# Shaping an antibody against a peptidase propeptide domain-containing protein

The target is a peptidase propeptide domain-containing protein from Pseudomonadota: MIDNDTALEIARKRAEENGWPFGEPVWIEYRPGWLGRSGRFEIETSAGMLGSKSLFEIDAATGQILSAAYIPR

The starting antibody Fv, numbered sequentially along each chain: VH: QVQLLESGGKLVKPGGSLRLSCAASGFTFSKYPMIWIRQAPGKGLEWISYIWGLSGSAIYADSLMGRFTISRDNAKNSLYLQMNSLRTEDTAVYYCARVGKDNDGNGLLLTGLEHWGQGTLVTVSS VL: DIVMTQSPLSLPVTPGEPASISCRSSQSLVFRSDINMLEWYLQKPGQSPQLLIYLASKRASGVPDRFSGSGSGTDFTLKISRVEAEDAGVYYCMQRMQFPFTFGGGTKVEIK

Predicted starting complex, target first:
């Protein structure tokens, strides 16, 4: 299982590649898996602007990005 | 024990350049964002710049207008501030600080500025 | 930019008496509906600032329990239940909800 720092860096790199802001504050939460599914990290950052945010889900076993979104203001 | 030690502050003429250093020890430097904050004599605190740990991505106060560059060398446990086109209003004590982390797992990852250096004085004067 | 306004600017206090410092932000500091991105720092004479309170109400390591923080949204308070001589200095609030990070103007606490 990857750690929080690794998950955060994966998300931050994707934001950089997509041209999305990645800032503070940042929230990370581990969601455990169920019935043969691996857990995932859910990451939210405000992208440094009120009302906009970047969201990520990352497979905790592999580091694969399961979803990524930028929600503008 | 976490230690941060700034160096490089001195008297510089307007228009000059100066590089500040912050030597870090007692923690895994590459895992922490770092910040420069300054304080003009007799004045309050002003945030200058922020740099992420591994990538070195940086964010600056707009007032710097591209004159300052934050960087880090994770192999040397060192943080830098390159200051160009210095002005008298840049006269200040410059602090480096480490952004704290939540050690309890889930939740808010980054917390307050738990560790500061002692500061280094930059004087910009003719 | 989020403007941080502190009051009072100067606060003379008799040792053993309580002290209260107000900090107000021009915008909400709430992240994820319930996390307030507000911090308190003390700068003692001749020293670097030191963290007292983070997330509006959590004491940093080693900070005595006479210090407490409260408030949410835009109005925040730092209280010292019984001021000691070593508490003298300038108190700053700071927001870390959005860049640029901004500080209040400071409250100078003096021991009478």
């Amino acid at each position: 299982m990857i750690d929080n720092d690794t998950a955060l860096e994966i998300a931050r790199k994707r934001a950089e590649e997509n041209g999305w802001p990645f800032g503070e504050p940042v929230w990370i939460e581990y969601r455990p898996g169920w019935l043969g599914r691996s857990g995932r990290f859910e990451i939210e950052t405000s992208a440094g602007m009120l009302g906009s945010k970047s969201l990520f889900e990352i497979d905790a076993a592999t580091g694969q990005i399961l979803s990524a979104a930028y929600i503008p203001r | 024990q976490v230690q941060l030690l700034e160096s490089g502050g001195k008297l510089v003429k307007p228009g000059g350049s100066l590089r500040l250093s912050c030597a870090a020890s007692g923690f895994t430097f590459s895992k922490y964002p770092m910040i420069w904050i300054r304080q003009a004599p007799g004045k309050g605190l002003e945030w200058i710049s922020y740099i992420w740990g591994l990538s070195g991505s940086a964010i600056y106060a707009d007032s710097l207008m591209g004159r300052f560059t934050i960087s880090r060398d994770n192999a040397k446990n060192s943080l830098y501030l390159q200051m160009n086109s210095l002005r008298t209003e840049d006269t200040a004590v410059y602090y480096c600080a480490r952004v704290g982390k939540d050690n309890d797992g889930n939740g808010l990852l980054l917390t307050g500025l738990e560790h500061w250096g002692q500061g280094t004085l930059v004087t910009v004067s003719s | 930019d989020i403007v941080m306004t502190q009051s009072p600017l100067s606060l003379p206090v008799t040792p053993g008496e309580p002290a209260s410092i107000s900090c107000r932000s021009s915008q909400s500091l709430v992240f994820r509906s319930d996390i307030n991105m507000l911090e308190w720092y003390l700068q003692k004479p001749g020293q670097s600032p030191q963290l007292l309170i983070y997330l509006a109400s959590k004491r940093a390591s080693g900070v005595p329990d006479r210090f407490s923080g409260s408030g949410s949204g835009t109005d925040f308070t730092l209280k010292i239940s019984r001021v000691e001589a070593e508490d003298a200095g300038v108190y700053y609030c700071m927001q870390r909800m959005q860049f640029p990070f901004t500080f209040g103007g400071g409250t100078k606490v003096e021991i009478k």

Every structure and binding verdict here comes from computation rather than experiment.

## The heavy loops and light CDR-L1

The predicted binding call for the first candidate, heavy G105->V, is no change. In CDR-H3, the glycine's backbone hydrogen bond to target N4 gives way to one with target Y30, which the valine also leans against. The trade looks even, and the starting design remains the incumbent.

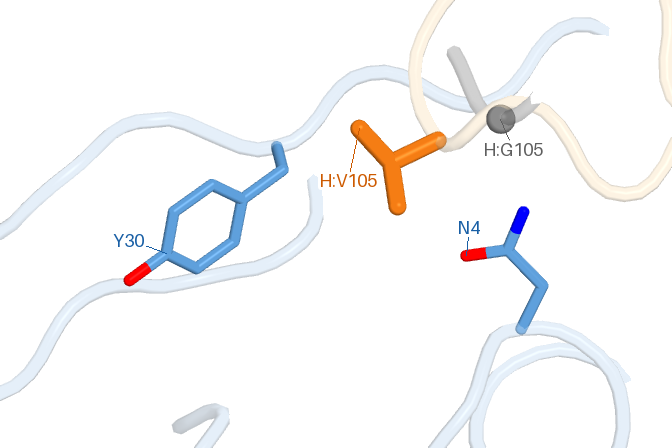
Heavy G105->V, with the old residue in gray, the new one in orange, and target N4 and Y30 in blue. In every panel, a dashed line is a polar contact in that particular model; the text goes by what most predictions agree on, which may be fewer bonds.

The heavy W52->M/G107->M variant is expected to bind more weakly than the incumbent. Heavy W52, in CDR-H2, rests against target L8, R12, F22 and G23, while heavy G107 pairs its backbone with target I28. The variant cannot be placed reliably, and neither mutation can be blamed alone.

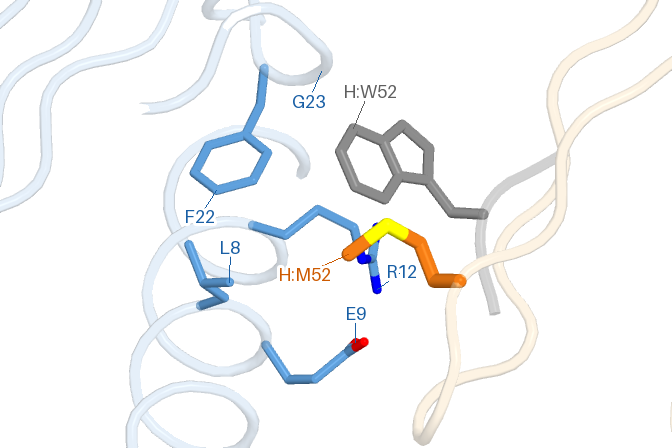
Heavy W52->M with target L8, R12, F22 and G23.

Predicted binding with heavy L109->G/light R32->F worsens sharply. Heavy L109 makes a backbone hydrogen bond to target V26, and light R32 lies against target W27 and forms a salt bridge with E44. The new arrangement is uncertain, but a looser loop and a missing charge could both contribute.

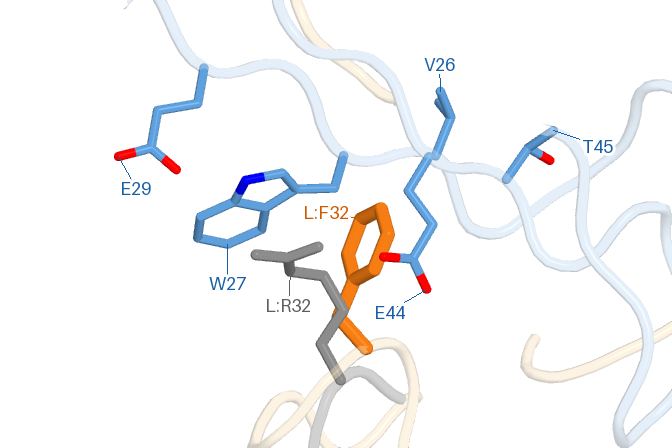
Light R32->F, overlaid on the incumbent's pose, with target W27 and E44.

The computed call for light F31->P is a large loss. This CDR-L1 phenylalanine spans target P25, V26, W27 and E44. No dependable pose emerges with proline, which probably cannot cover that surface and may also bend the loop.

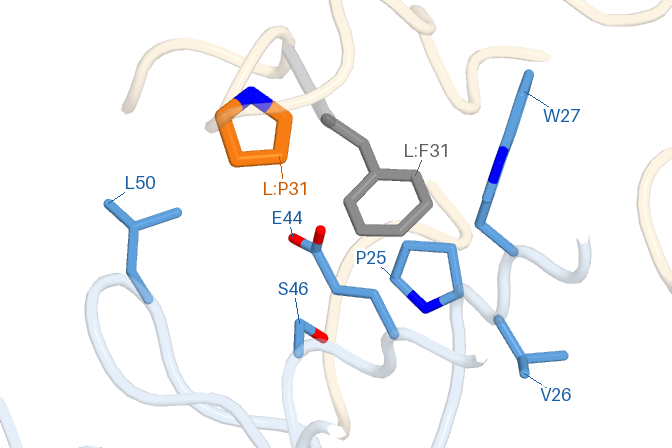
Light F31->P, overlaid on the incumbent's pose, with target P25, V26, W27 and E44.

The heavy L109->E variant is predicted to bind far more weakly than the incumbent. Glutamate could in principle keep leucine's backbone bond to target V26, but its position is unresolved. One plausible problem is a negative charge near the target's hydrophobic V26 and acidic E24.

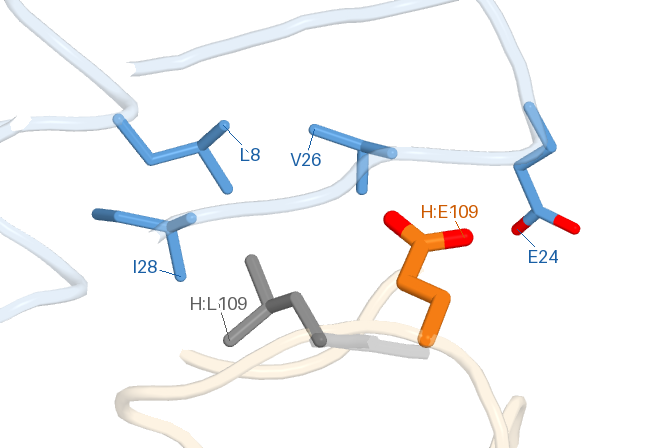
Heavy L109->E, overlaid on the incumbent's pose, with target E24, V26 and I28.

Modelled binding with heavy S55->L/L110->D falls steeply. Heavy S55 hydrogen-bonds to target R12, and heavy L110 sits against target E24 and V26. Aspartate beside E24 might be repelled, though paired mutations and an unreliable pose leave the cause open.

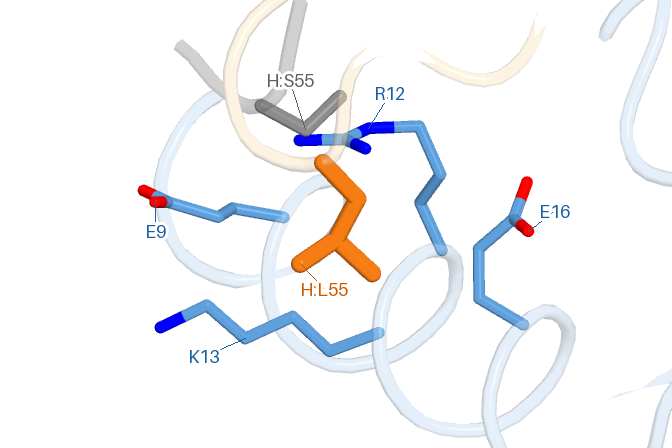
Heavy S55->L with target E9, R12, K13 and E16.

The predicted call for heavy G107->R is a gain. Glycine offers only a backbone bond to target I28, whereas arginine lies along target W27 and E29 and forms a salt bridge with the latter. Neighbouring heavy N106 leaves E29 and gains a backbone pairing with target Y30. A long, positive side chain seems well suited to this aromatic and acidic patch, and the candidate becomes the incumbent.

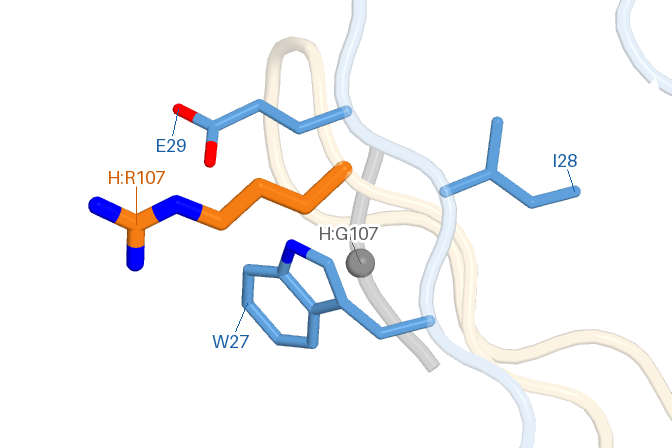
Heavy G107->R with target W27, I28 and E29.

## CDR-H2 and the target helix

The heavy S57->R variant is expected to bind more weakly than the new incumbent. The small serine fits against R12 on the target's helix. Arginine brings a second positive charge close to it, so repulsion is the likely cost.

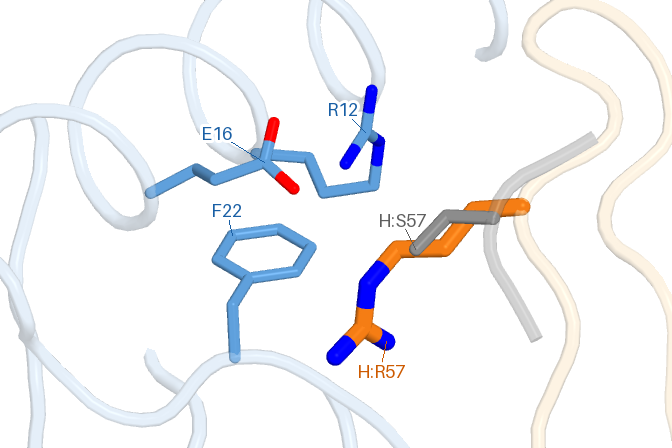
Heavy S57->R with target R12, E16 and F22.

Predicted binding with heavy W52->Y worsens. Tryptophan covers target R12, F22 and G23, while tyrosine rests only on R12 and hydrogen-bonds to the F22 backbone. Elsewhere, light F31 picks up target T45 and heavy L110 loses target E24. The new bond apparently does not repay the loss of the broader ring.

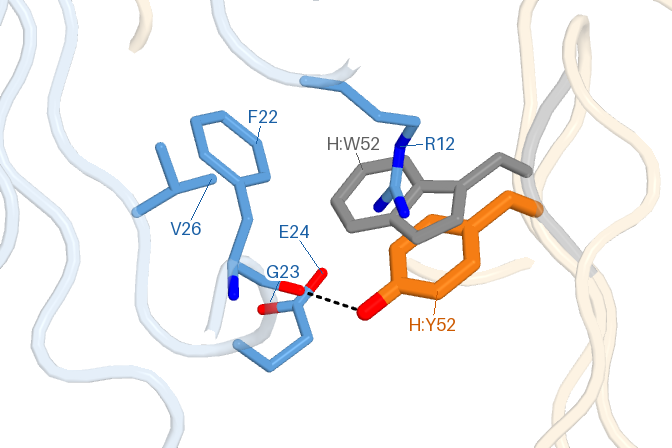
Heavy W52->Y with target R12, F22 and G23.

## CDR-H3 and the light chain along the target strand

The computed call for heavy N106->R is a loss. Arginine keeps the backbone pairing with target Y30 but trades asparagine's packing there for a salt bridge to target E29. Heavy S55 also gains a backbone hydrogen bond to target E9. Since heavy R107 already engages E29, a second arginine may add too little to replace the Y30 contact.

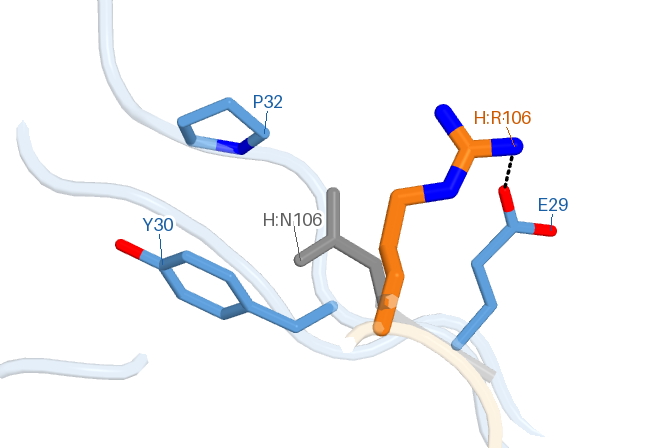
Heavy N106->R with target E29, Y30 and P32.

The heavy L108->M variant is predicted to bind more strongly than the incumbent, and replaces it. Both residues nestle against target I28 and pair with its backbone. Leucine's contact with target N4 disappears, as does one between light Q98 and target G48. Flexible methionine may fit more comfortably, but the contacts do not explain the gain.

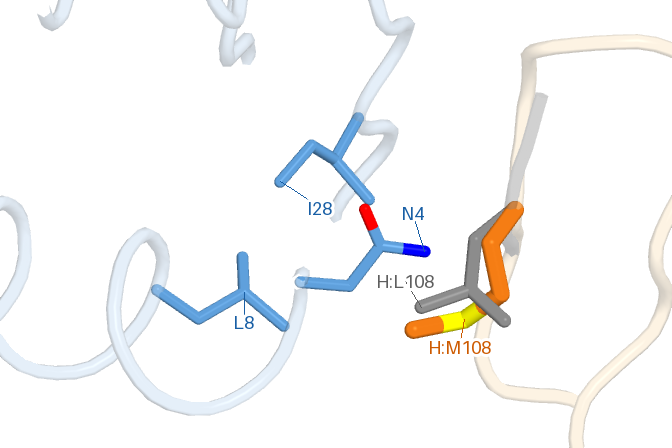
Heavy L108->M with target N4, L8 and I28.

Modelled binding with heavy V99->R/L109->I worsens greatly. Both original residues only graze the target in the incumbent. Arginine now forms a salt bridge with target D5, isoleucine meets target W27, and heavy M108 reaches target N4. However, heavy L54, S55 and S57 lose contacts with target D5, E9 and R12, respectively, suggesting that CDR-H2 loosens its hold on the helix.

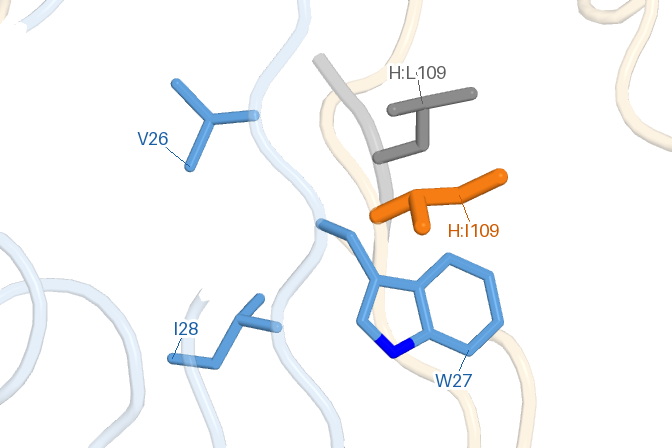
Heavy L109->I with target V26, W27 and I28.

The predicted call for heavy R107->K/light R96->S is no change, so the incumbent stays. Lysine lies against target W27 and E29 as arginine does. In CDR-L3, serine gives up the salt bridge to target E24 and hardly reaches the surface. That bridge may be dispensable, although the two mutations could be offsetting each other.

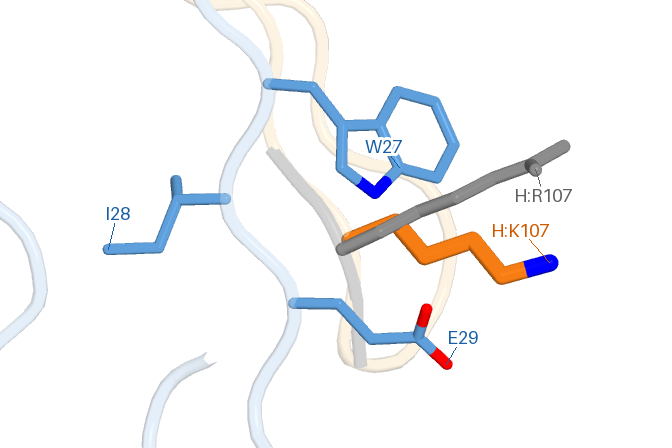
Heavy R107->K with target W27, I28 and E29.

The light F31->N/M37->T variant is expected to bind much more weakly than the incumbent. Light F31 covers target P25, V26, W27 and S46, and light M37 joins it at P25. The smaller, polar replacements yield no trustworthy pose, plausibly because this hydrophobic cover is gone.

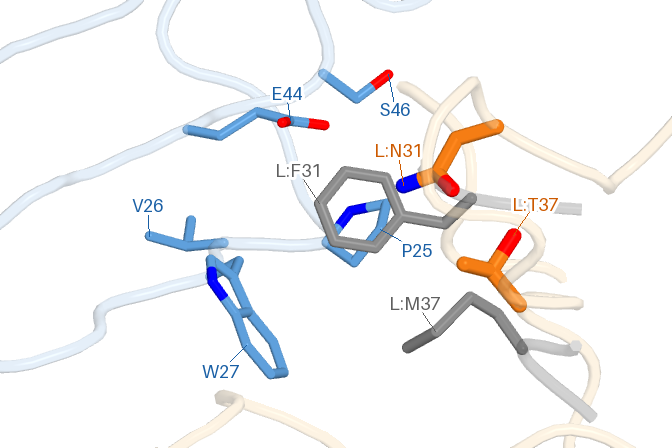
Light F31->N/M37->T with target P25, V26, W27 and S46.

Computed binding with heavy N106->Y/M108->R drops sharply. The original pair holds target Y30 and I28 through both packing and backbone hydrogen bonds. Tyrosine merely brushes target I28 and E29, and arginine turns to target W27. Heavy L110 also leaves target E24 and V26, though light F99 gains target G23. CDR-H3 appears to lose its alignment with the strand.

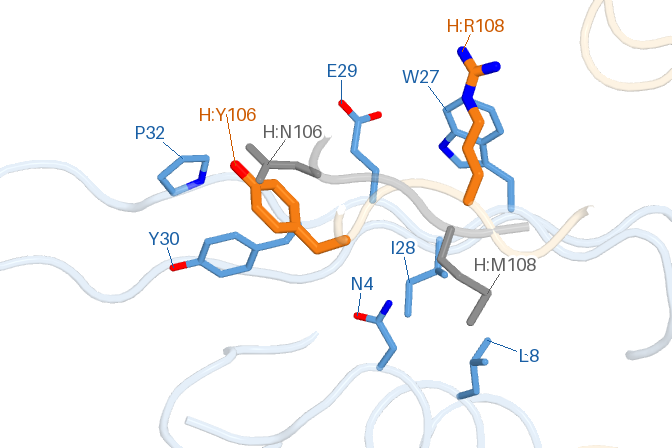
Heavy N106->Y/M108->R with target W27, I28, E29 and Y30.

The predicted call for heavy L109->I/light R96->G is a gain, and both mutations enter the incumbent. Where leucine skims target V26 and W27, isoleucine settles against W27, perhaps helped by branching closer to the backbone. Glycine surrenders the salt bridge to target E24 and makes little contact. Neither mutation is tested alone, but the result suggests that isoleucine's earlier poor showing depends on its pairing with heavy V99->R or on keeping light R96.

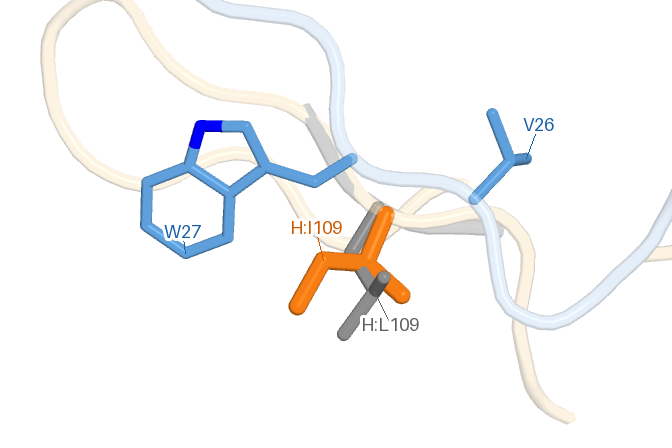
Heavy L109->I with target V26 and W27.

## The helix face at CDR-H2

The heavy S55->F variant is predicted to bind more weakly than the incumbent. Serine touches and hydrogen-bonds to target E9, whereas phenylalanine lies against target R12 and K13. Heavy L54 gains a backbone bond to E9 but loses target D5, and light F31 loses target E44. A small polar residue seems the better match for this charged face.

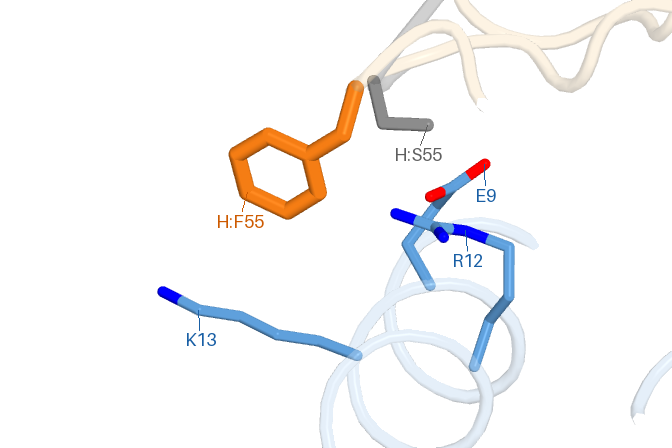
Heavy S55->F with target E9, R12 and K13.

## The whole interface

The best design carries heavy G107->R/L108->M/L109->I and light R96->G. Its predicted binding is far better than the start's, and its interface is modelled with confidence.

Its sequence: VH: QVQLLESGGKLVKPGGSLRLSCAASGFTFSKYPMIWIRQAPGKGLEWISYIWGLSGSAIYADSLMGRFTISRDNAKNSLYLQMNSLRTEDTAVYYCARVGKDNDGNRMILTGLEHWGQGTLVTVSS VL: DIVMTQSPLSLPVTPGEPASISCRSSQSLVFRSDINMLEWYLQKPGQSPQLLIYLASKRASGVPDRFSGSGSGTDFTLKISRVEAEDAGVYYCMQGMQFPFTFGGGTKVEIK

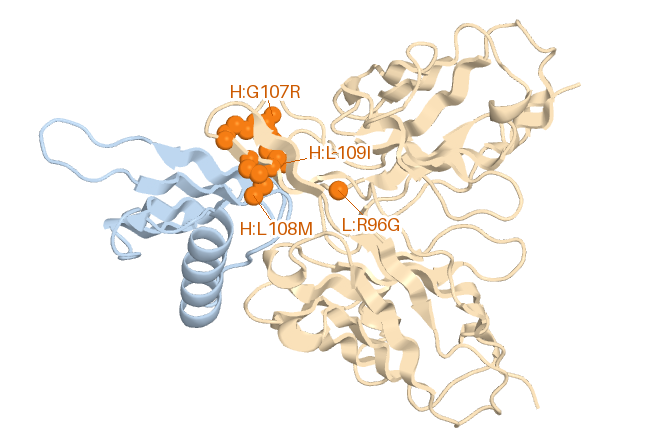
The final complex, with the target in pale blue, the binder in pale orange and the changed side chains as orange spheres.

The predictions favor a CDR-H3 that runs along the target strand from V26 to Y30. Heavy N106 and M108 supply backbone pairing, a long positive side chain at heavy 107 covers target W27 and E29, and hydrophobic heavy I109 and L110 meet target W27 and V26. From the light chain, aromatic F31 and nonpolar I35 and M37 cover the target's P25 and W27 patch, while light R32 pairs with target E44. The salt bridge from light 96 appears optional.

Around the helix, the models favor a broad tryptophan at heavy 52 and small polar residues at heavy 55 and 57. Heavy K31 and K101 meet target D3 and D5, and heavy Y50 hydrogen-bonds to target E24, though no candidate tests these three.

The predictions argue against removing the ring at light 31, adding bulk at heavy 55, placing a positive charge beside target R12, or putting a second arginine at heavy 106. Every candidate that brings a charge into the hydrophobic run at heavy 108 to 110 is predicted to bind far more weakly.